Nanobody variants against the TLD domain-containing protein Tldc2

This site on mouse TLD domain-containing protein 2 (Tldc2) posed a problem of mixed chemistry. Arginines projected from short helical stretches, while the neighboring loops presented acids, a lysine, exposed backbone and several leucine and aromatic side chains. A binder covering such a surface has to displace water from charged and nonpolar groups alike and offer each something in return. The effects of mutations on binding were judged by computation, and all structures were likewise modelled rather than measured.

Target sequence: MEDTLSGEEGEEEEEEEPAPAPAPQDPVEPQLTEASQVLGASEIKQLSLHLPPRVTGHPWSLVFCTSRDGFSLRRLYRQMEGHSGPVLLLLRDQDGQMFGAFSSSAIRLSKGFYGTGETFLFSFSPQLKVFKWTGHNSFFVKGDLDSLMMGSGSGQFGLWLDGDLYHGGSYPCATFNNEVLARREQFCIKELEAWVLS

Starting nanobody (VHH): EVQLLESGGGEVQPGGSLRLSCAASGFTFSDYDISWYRQAPGKQREWVSTIYSGGSTQYAESVKGRFTISRDNAKNTLYLQMSSLRAEDTAVYYCATDELTLSTDTVVSTDYWGQGTLVTVKP

Predicted complex (target, then binder):
């Protein structure tokens, strides 16, 4: 079980089920309030195995998506009002790559970095990779009017989103020791979704 | 006081064109991103297009190539040029902008919407 200790895919009691009522039908399959336009069922199942235990059994509620709510970071912040988190950000770029982040708390305007070490970045290339907190710094999430950043160090951000929610970037950073999340460091977003898991 | 007033709606045949306007007042128009949304009967309101303060634009997939958003900052007016109209474009069209401010540890959000203008594409 090489790297499987960090991703126990395939061992599934996953072939059978259901661990939880009123919970998901399968203990590894979360309940979504509507279909994702970014991830399919297989990707959602894989990602859910890496979520912290405190979100298990909670449905995922879509609070923002760019195709419905608009390509605007300010509108994302507005739709996050009244929510405390935790949040999944799911992105598909114009090259068809799927990636994103789990934030321990809601996405909001902030004067500095906030969040906890439950925060992580992820990508599908096409295999899921999860980039968890390294412990080297606490630069988890920072929300400005014109940009959203997750993960930092050495002047680069693990995930950076422009105020237009169309342009973004990803670089390796000290917080998560991540790879570039998209095919290239700069990407254009086709769809962004924000899900609250509480 | 912020005001947004849409105009230019009407009835049109499929394949036709309309130009919508949104007159803005009560804020520094050139500093704000401004968007069009639409709501068809019985449907959830949906985003159509945004023009950012810097002049770049984005479009919903359903209207890309048919609609053109523009702004005239001297006249404080937002436009939506609609062409190749289809029955599914029938809706009330709204212009909208947001103001978000970080005030001591809280987000202050003010949502500004126009009253809407009806576009009907008749088969």
């Amino acid at each position: 079980m090489e790297d499987t200790l960090s991703g126990e895919e395939g061992e599934e009691e996953e072939e059978e089920e259901p661990a939880p009522a009123p919970a998901p039908q399968d203990p590894v399959e979360p309940q979504l309030t509507e279909a994702s336009q970014v991830l399919g069922a297989s990707e959602i199942k894989q990602l859910s195995l890496h979520l912290p235990p405190r979100v298990t059994g909670h449905p995922w509620s879509l609070v923002f998506c760019t195709s419905r709510d608009g390509f605007s970071l300010r509108r994302l912040y507005r739709q996050m009002e009244g929510h405390s988190g935790p949040v999944l950000l799911l992105l598909r770029d114009q090259d068809g790559q799927m990636f994103g982040a789990f934030s321990s708390s809601a996405i909001r305007l902030s004067k500095g970095f906030y969040g906890t070490g439950e925060t992580f970045l992820f990508s599908f290339s096409p295999q899921l990779k999860v980039f968890k907190w390294t412990g080297h710094n606490s630069f988890f999430v920072k929300g400005d009017l014109d940009s959203l950043m997750m993960g930092s160090g050495s002047g680069q951000f693990g995930l950076w989103l422009d105020g237009d929610l169309y342009h973004g970037g990803s670089y390796p950073c000290a917080t998560f020791n991540n790879e570039v999340l998209a095919r290239r460091e700069q990407f254009c977003i086709k769809e962004l979704e924000a899900w609250v898991l509480s | 006081e912020v005001q947004l007033l849409e105009s230019g709606g009407g009835e049109v045949q499929p394949g036709g064109s309309l130009r919508l306007s949104c007159a803005a007042s009560g804020f520094t128009f050139s500093d704000y991103d401004i968007s069009w949304y639409r709501q068809a009967p019985g449907k959830q309101r949906e985003w159509v297009s945004t023009i950012y303060s810097g002049g770049s634009t984005q479009y919903a997939e359903s209207v890309k190539g048919r609609f053109t958003i523009s702004r005239d900052n001297a006249k404080n007016t937002l436009y939506l040029q609609m062409s190749s109209l289809r029955a599914e474009d029938t809706a009330v069209y709204y212009c909208a902008t947001d103001e978000l401010t970080l005030s001591t540890d809280t987000v202050v959000s003010t949502d500004y919407w126009g009253q809407g203008t009806l576009v009907t594409v008749k088969p």

Residues were numbered sequentially along each chain, without an antibody numbering scheme. In the starting model, nanobody framework residues Y37, Q44 and W47 lay along target R68 to F71, and CDR2 reached target F71, D164 and Y166. CDR3 covered target R74, R75, Y77 and R78 and extended to target L109. Each mutant was made from, and compared with, the best design up to that point, called the parent sequence.

The CDR3 mutation L102->Q decreased predicted affinity. The leucine had rested against target L109, and with glutamine in its place the complex could not be modelled with confidence. An amide is harder to pull out of water than a hydrocarbon, so it was probably a poor partner for the target leucine. L102 was retained.

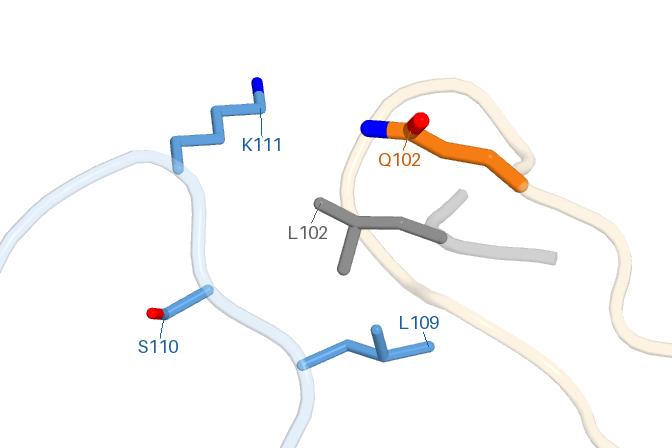
L102->Q near target L109, S110 and K111, with the old side chain in gray, the new one in orange and target residues in blue. Dashes in these pictures mark polar contacts in a single prediction; a bond that most other predictions lack is treated as absent in the text.

With S109->E, also in CDR3, the nanobody was predicted to bind more weakly. Serine had formed a hydrogen bond to target R78, whereas the mutant gave no reliable arrangement. Glutamate can pair with arginine, but target E81 also lay nearby, and repulsion from that acid or the extra length may have outweighed any attraction. The parent sequence stayed as it was.

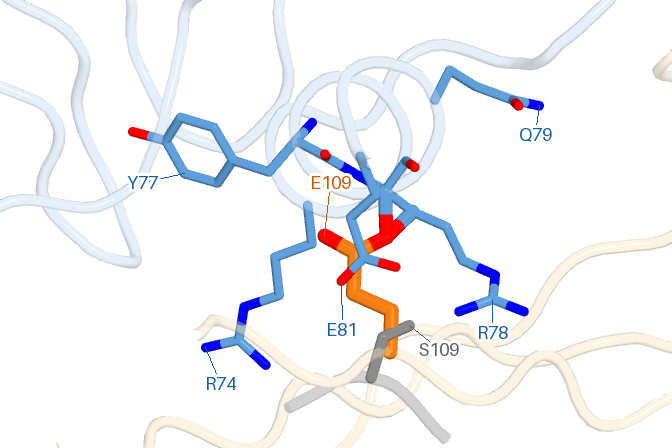
S109->E with target R74, Y77, R78, Q79 and E81.

At the same position, S109->N increased predicted affinity greatly. In place of serine's hydrogen bond, N109 bonded to target R78 through its own backbone, lay against R78 and E81, and made a hydrogen bond to E81. Elsewhere, nanobody L100 gained contact with target L109 and L145, although nanobody Y37 lost its contacts with target R75. A neutral amide can both donate and accept hydrogen bonds, which plausibly suited a spot between a base and an acid better than glutamate did, while reaching farther than serine. This mutant became the parent sequence.

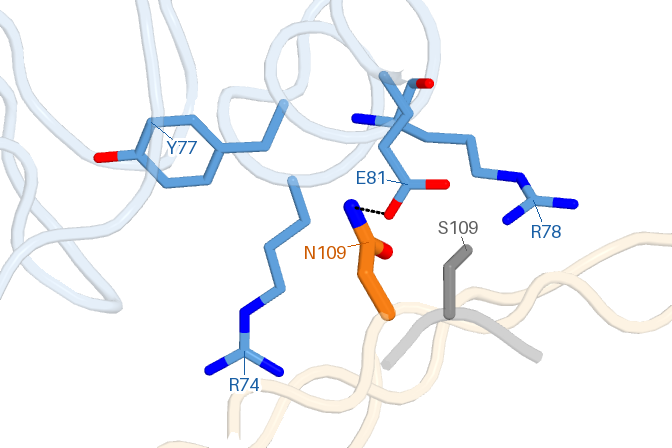
S109->N with target R74, Y77, R78 and E81.

Predicted affinity decreased with the CDR3 mutation T104->M, which was not kept. Threonine and methionine both used their backbone to form a hydrogen bond with target K111, so the longer side chain added no contact of its own. Nanobody N109 gained a bond to the backbone of target R74 but parted from E81, and nanobody Y37 no longer leaned on target D69. Methionine may have shifted the loop at the expense of contacts elsewhere.

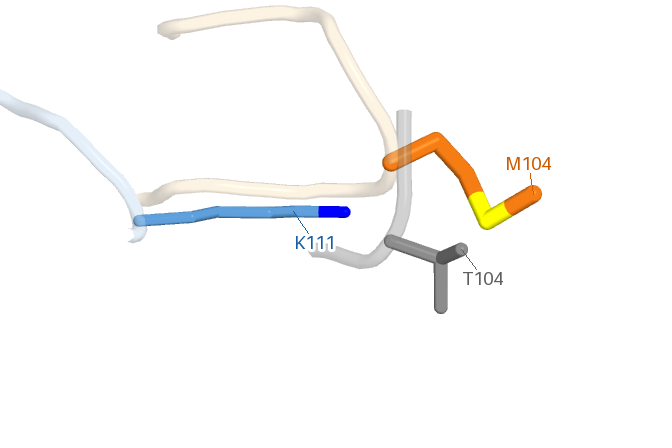
T104->M beside target K111.

The D111->K mutant, altered near the end of CDR3, was predicted to bind far more weakly. In the parent sequence, the aspartate formed salt bridges with target R75 and R78. With lysine, no dependable placement of the nanobody emerged. A long, positively charged side chain facing these arginines would probably be repelled, and D111 stayed.

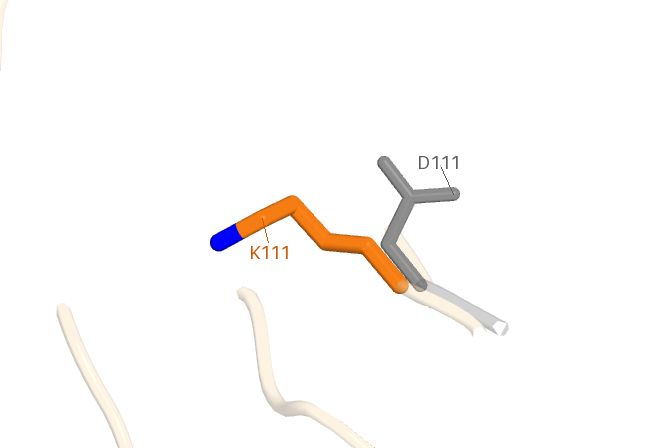
D111->K with the old nanobody superimposed on the new pose and no target residue close enough to be drawn.

D111->A left predicted affinity about the same. Alanine gave up the salt bridges and only grazed target R75 and R78, while nanobody Y37 recovered its hydrogen bond to R75. The bridges thus appeared to bring little net benefit, perhaps because pairing charges costs them hydration, or because Y37 compensated. By inference, the harm from lysine came from what it introduced more than from the loss of the acid. The parent sequence was unchanged.

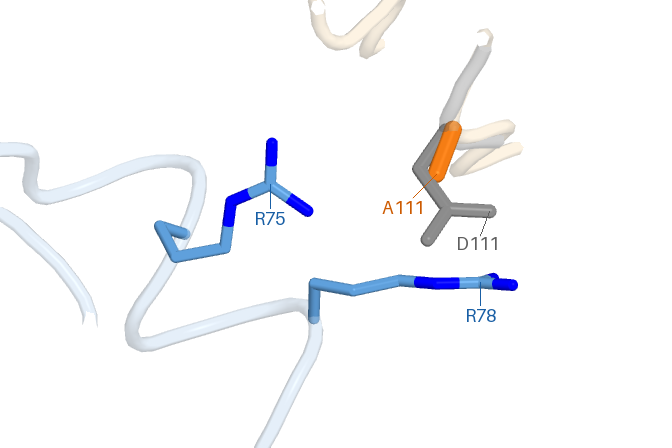
D111->A with target R75 and R78.

T104->G produced a mutant that was predicted to bind more tightly. The backbone hydrogen bond from position 104 to target K111 disappeared, leaving glycine scarcely in contact, and nanobody L102 also lost contact with that lysine. These losses did not explain the gain. Glycine allows backbone angles that are difficult for a branched residue such as threonine, so it may have relieved strain in CDR3. The mutation was carried forward alongside S109->N.

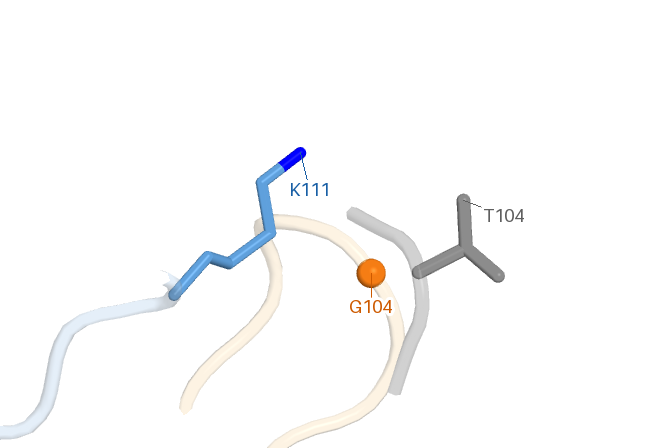
T104->G beside target K111.

Replacing that glycine, G104->Y, sharply decreased predicted affinity. Where glycine had hardly met the target, tyrosine lay across L109, S110 and K111, and nanobody N109 added hydrogen bonds to target R78 and the backbone of R74. However, nanobody Q44 lost contact with target R68, nanobody L100 left target Y77, and nanobody Y52 lost its bond to the backbone of target D164. The ring seemed to gain local contact by unsettling the wider interface. Together with the methionine result, this suggested that bulk was unwelcome here, and G104 was kept.

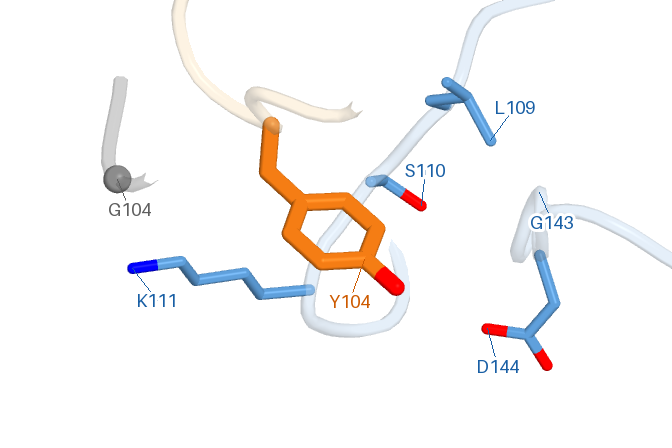
G104->Y with target L109, S110, K111, G143 and D144, the old nanobody superimposed on the new pose.

One residue along, D105->M caused a large decrease in predicted affinity. The aspartate had formed a salt bridge with target K111, which uncharged methionine could not replace, and the mutant's binding geometry was uncertain. That charge pair may have anchored this part of CDR3, although a single substitution could not separate losing the acid from adding a long hydrophobic group. The mutation was dropped.

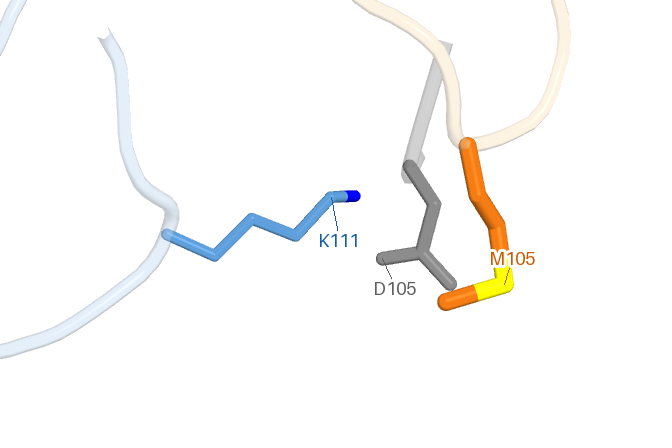
D105->M beside target K111.

In CDR2, Y52->W gave a nanobody predicted to bind much more weakly. Tyrosine had made hydrogen bonds to the backbone of target F71 and D164 while resting against D164. The tryptophan mutant yielded no trustworthy model of the complex. Its larger ring system lacks the hydroxyl and probably could not span the same backbone groups in the space available. Y52 remained.

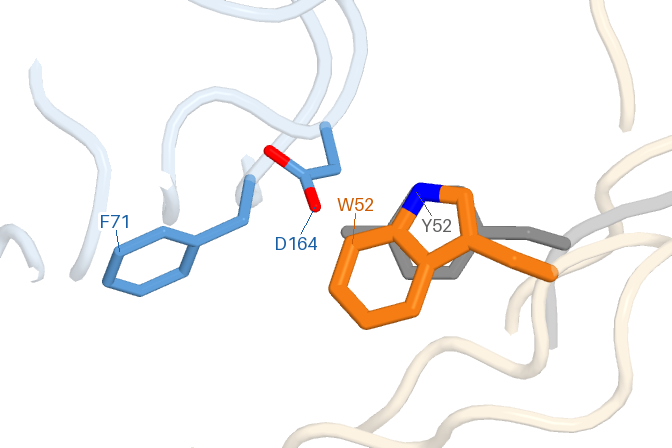
Y52->W with target F71 and D164.

Predicted affinity also decreased steeply with Y52->R. Arginine reproduced the tyrosine's hydrogen bonds to the backbone of target F71 and D164 and its contact with D164, so the local contacts did not account for the result. Farther away, nanobody W47 switched its backbone hydrogen bond from target R68 to S67 and left D69, while nanobody Q44 lost target R68. Nanobody R45 gained a salt bridge with target D69, and nanobody Q58 met target F71. A flexible, charged side chain may have held the framework in a less favorable register than the tyrosine ring did. Tyrosine was again retained.

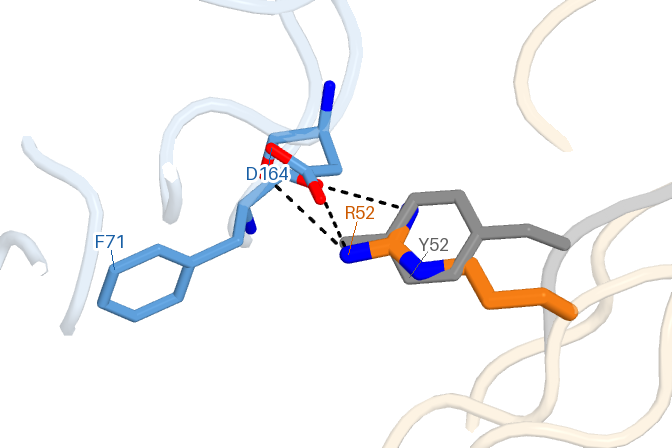
Y52->R with target F71 and D164.

The CDR1 mutation D33->E increased predicted affinity. Aspartate had made no consistent contact with the target, whereas glutamate formed a hydrogen bond to S72. Nanobody D98 also settled against target R75, and nanobody L102 regained contact with target K111. Since the charge was unchanged, the extra methylene probably supplied the reach that the carboxylate had lacked. E33 joined G104 and N109 in the parent sequence.

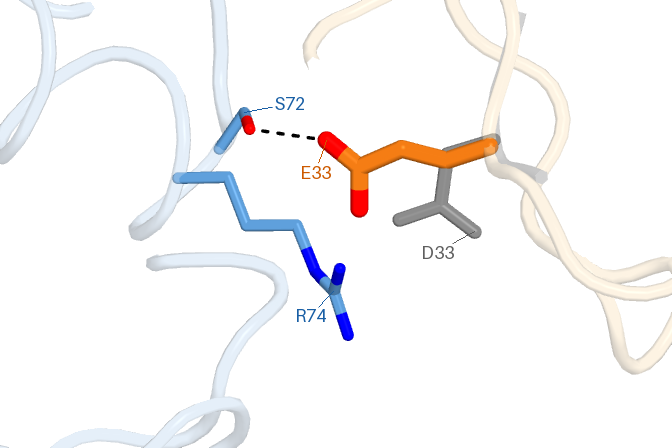
D33->E with target S72 and R74.

With D98->Q in CDR3, the nanobody was predicted to bind more weakly. Glutamine still lay against target R75, but a hydrogen bond to that residue's backbone replaced the aspartate's salt bridge. Nanobody Y37 gained a bond to R75, nanobody L100 lost target Y77, and nanobody L102 exchanged target L109 and K111 for M1 at the start of the target chain. The neutral amide apparently could not make up for the charge pair and the disturbed packing, and D98 was kept.

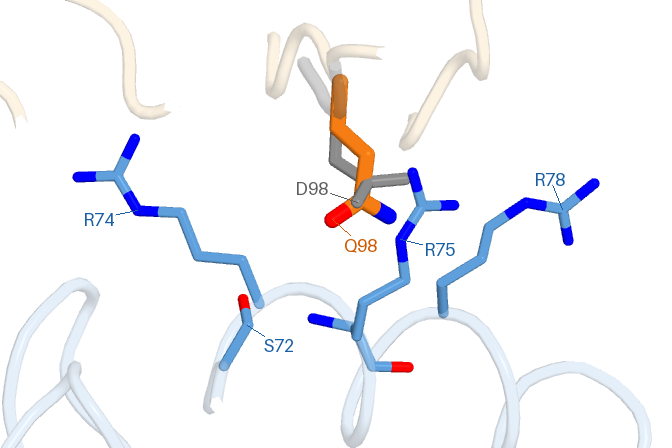
D98->Q with target S72, R74, R75 and R78.

D111->Y decreased predicted affinity by a wide margin. Aspartate had formed salt bridges with target R75 and R78 and lain against R78, while the tyrosine mutant could not be placed reliably. Because alanine had been tolerated in an earlier parent sequence, crowding by the ring was a likelier cause than the missing charge. The mutation was not adopted.

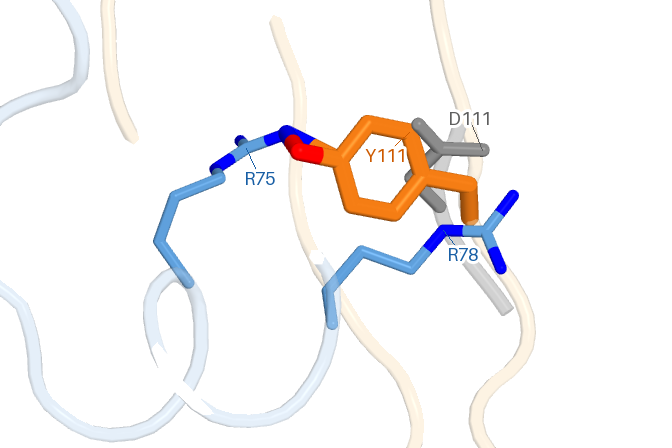
D111->Y with target R75 and R78.

The best design of the series combined D33->E, T104->G and S109->N. It was predicted to bind far more tightly than the starting nanobody, and its interface was modelled with confidence. In that model, nanobody N109 still lay against target R78 and E81, but its hydrogen bond now went to the backbone of target Y77.

Final sequence: EVQLLESGGGEVQPGGSLRLSCAASGFTFSDYEISWYRQAPGKQREWVSTIYSGGSTQYAESVKGRFTISRDNAKNTLYLQMSSLRAEDTAVYYCATDELTLSGDTVVNTDYWGQGTLVTVKP

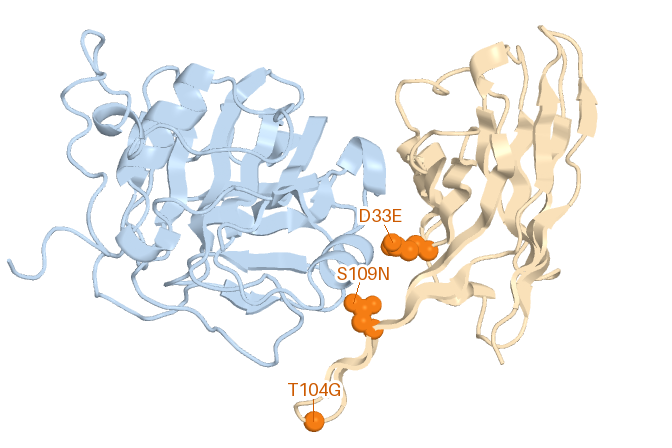
The whole final complex, with the target in pale blue, the nanobody in pale orange and the side chains that differ from the start as orange spheres.

Overall, the predictions favored a binder with acids at 98 and 105, facing target R75 and K111, and a glutamate at 33 long enough to reach target S72. They preferred neutral asparagine at binder position 109, beside target R78 and E81, and tyrosine at 52 against the backbone of target F71 and D164. Binder L100, L102 and V107 supplied a hydrophobic patch around target L109, and framework Y37 and W47 held the stretch from target R68 to F71, though of these only L102 was varied. Glycine was favored at binder position 104, and either aspartate or alanine served at 111. The predictions argued against bulk at 104 or 111, lysine at 111, glutamate at 109, a polar amide at 102, tryptophan or arginine at 52, and the neutral replacements tried at 98 and 105.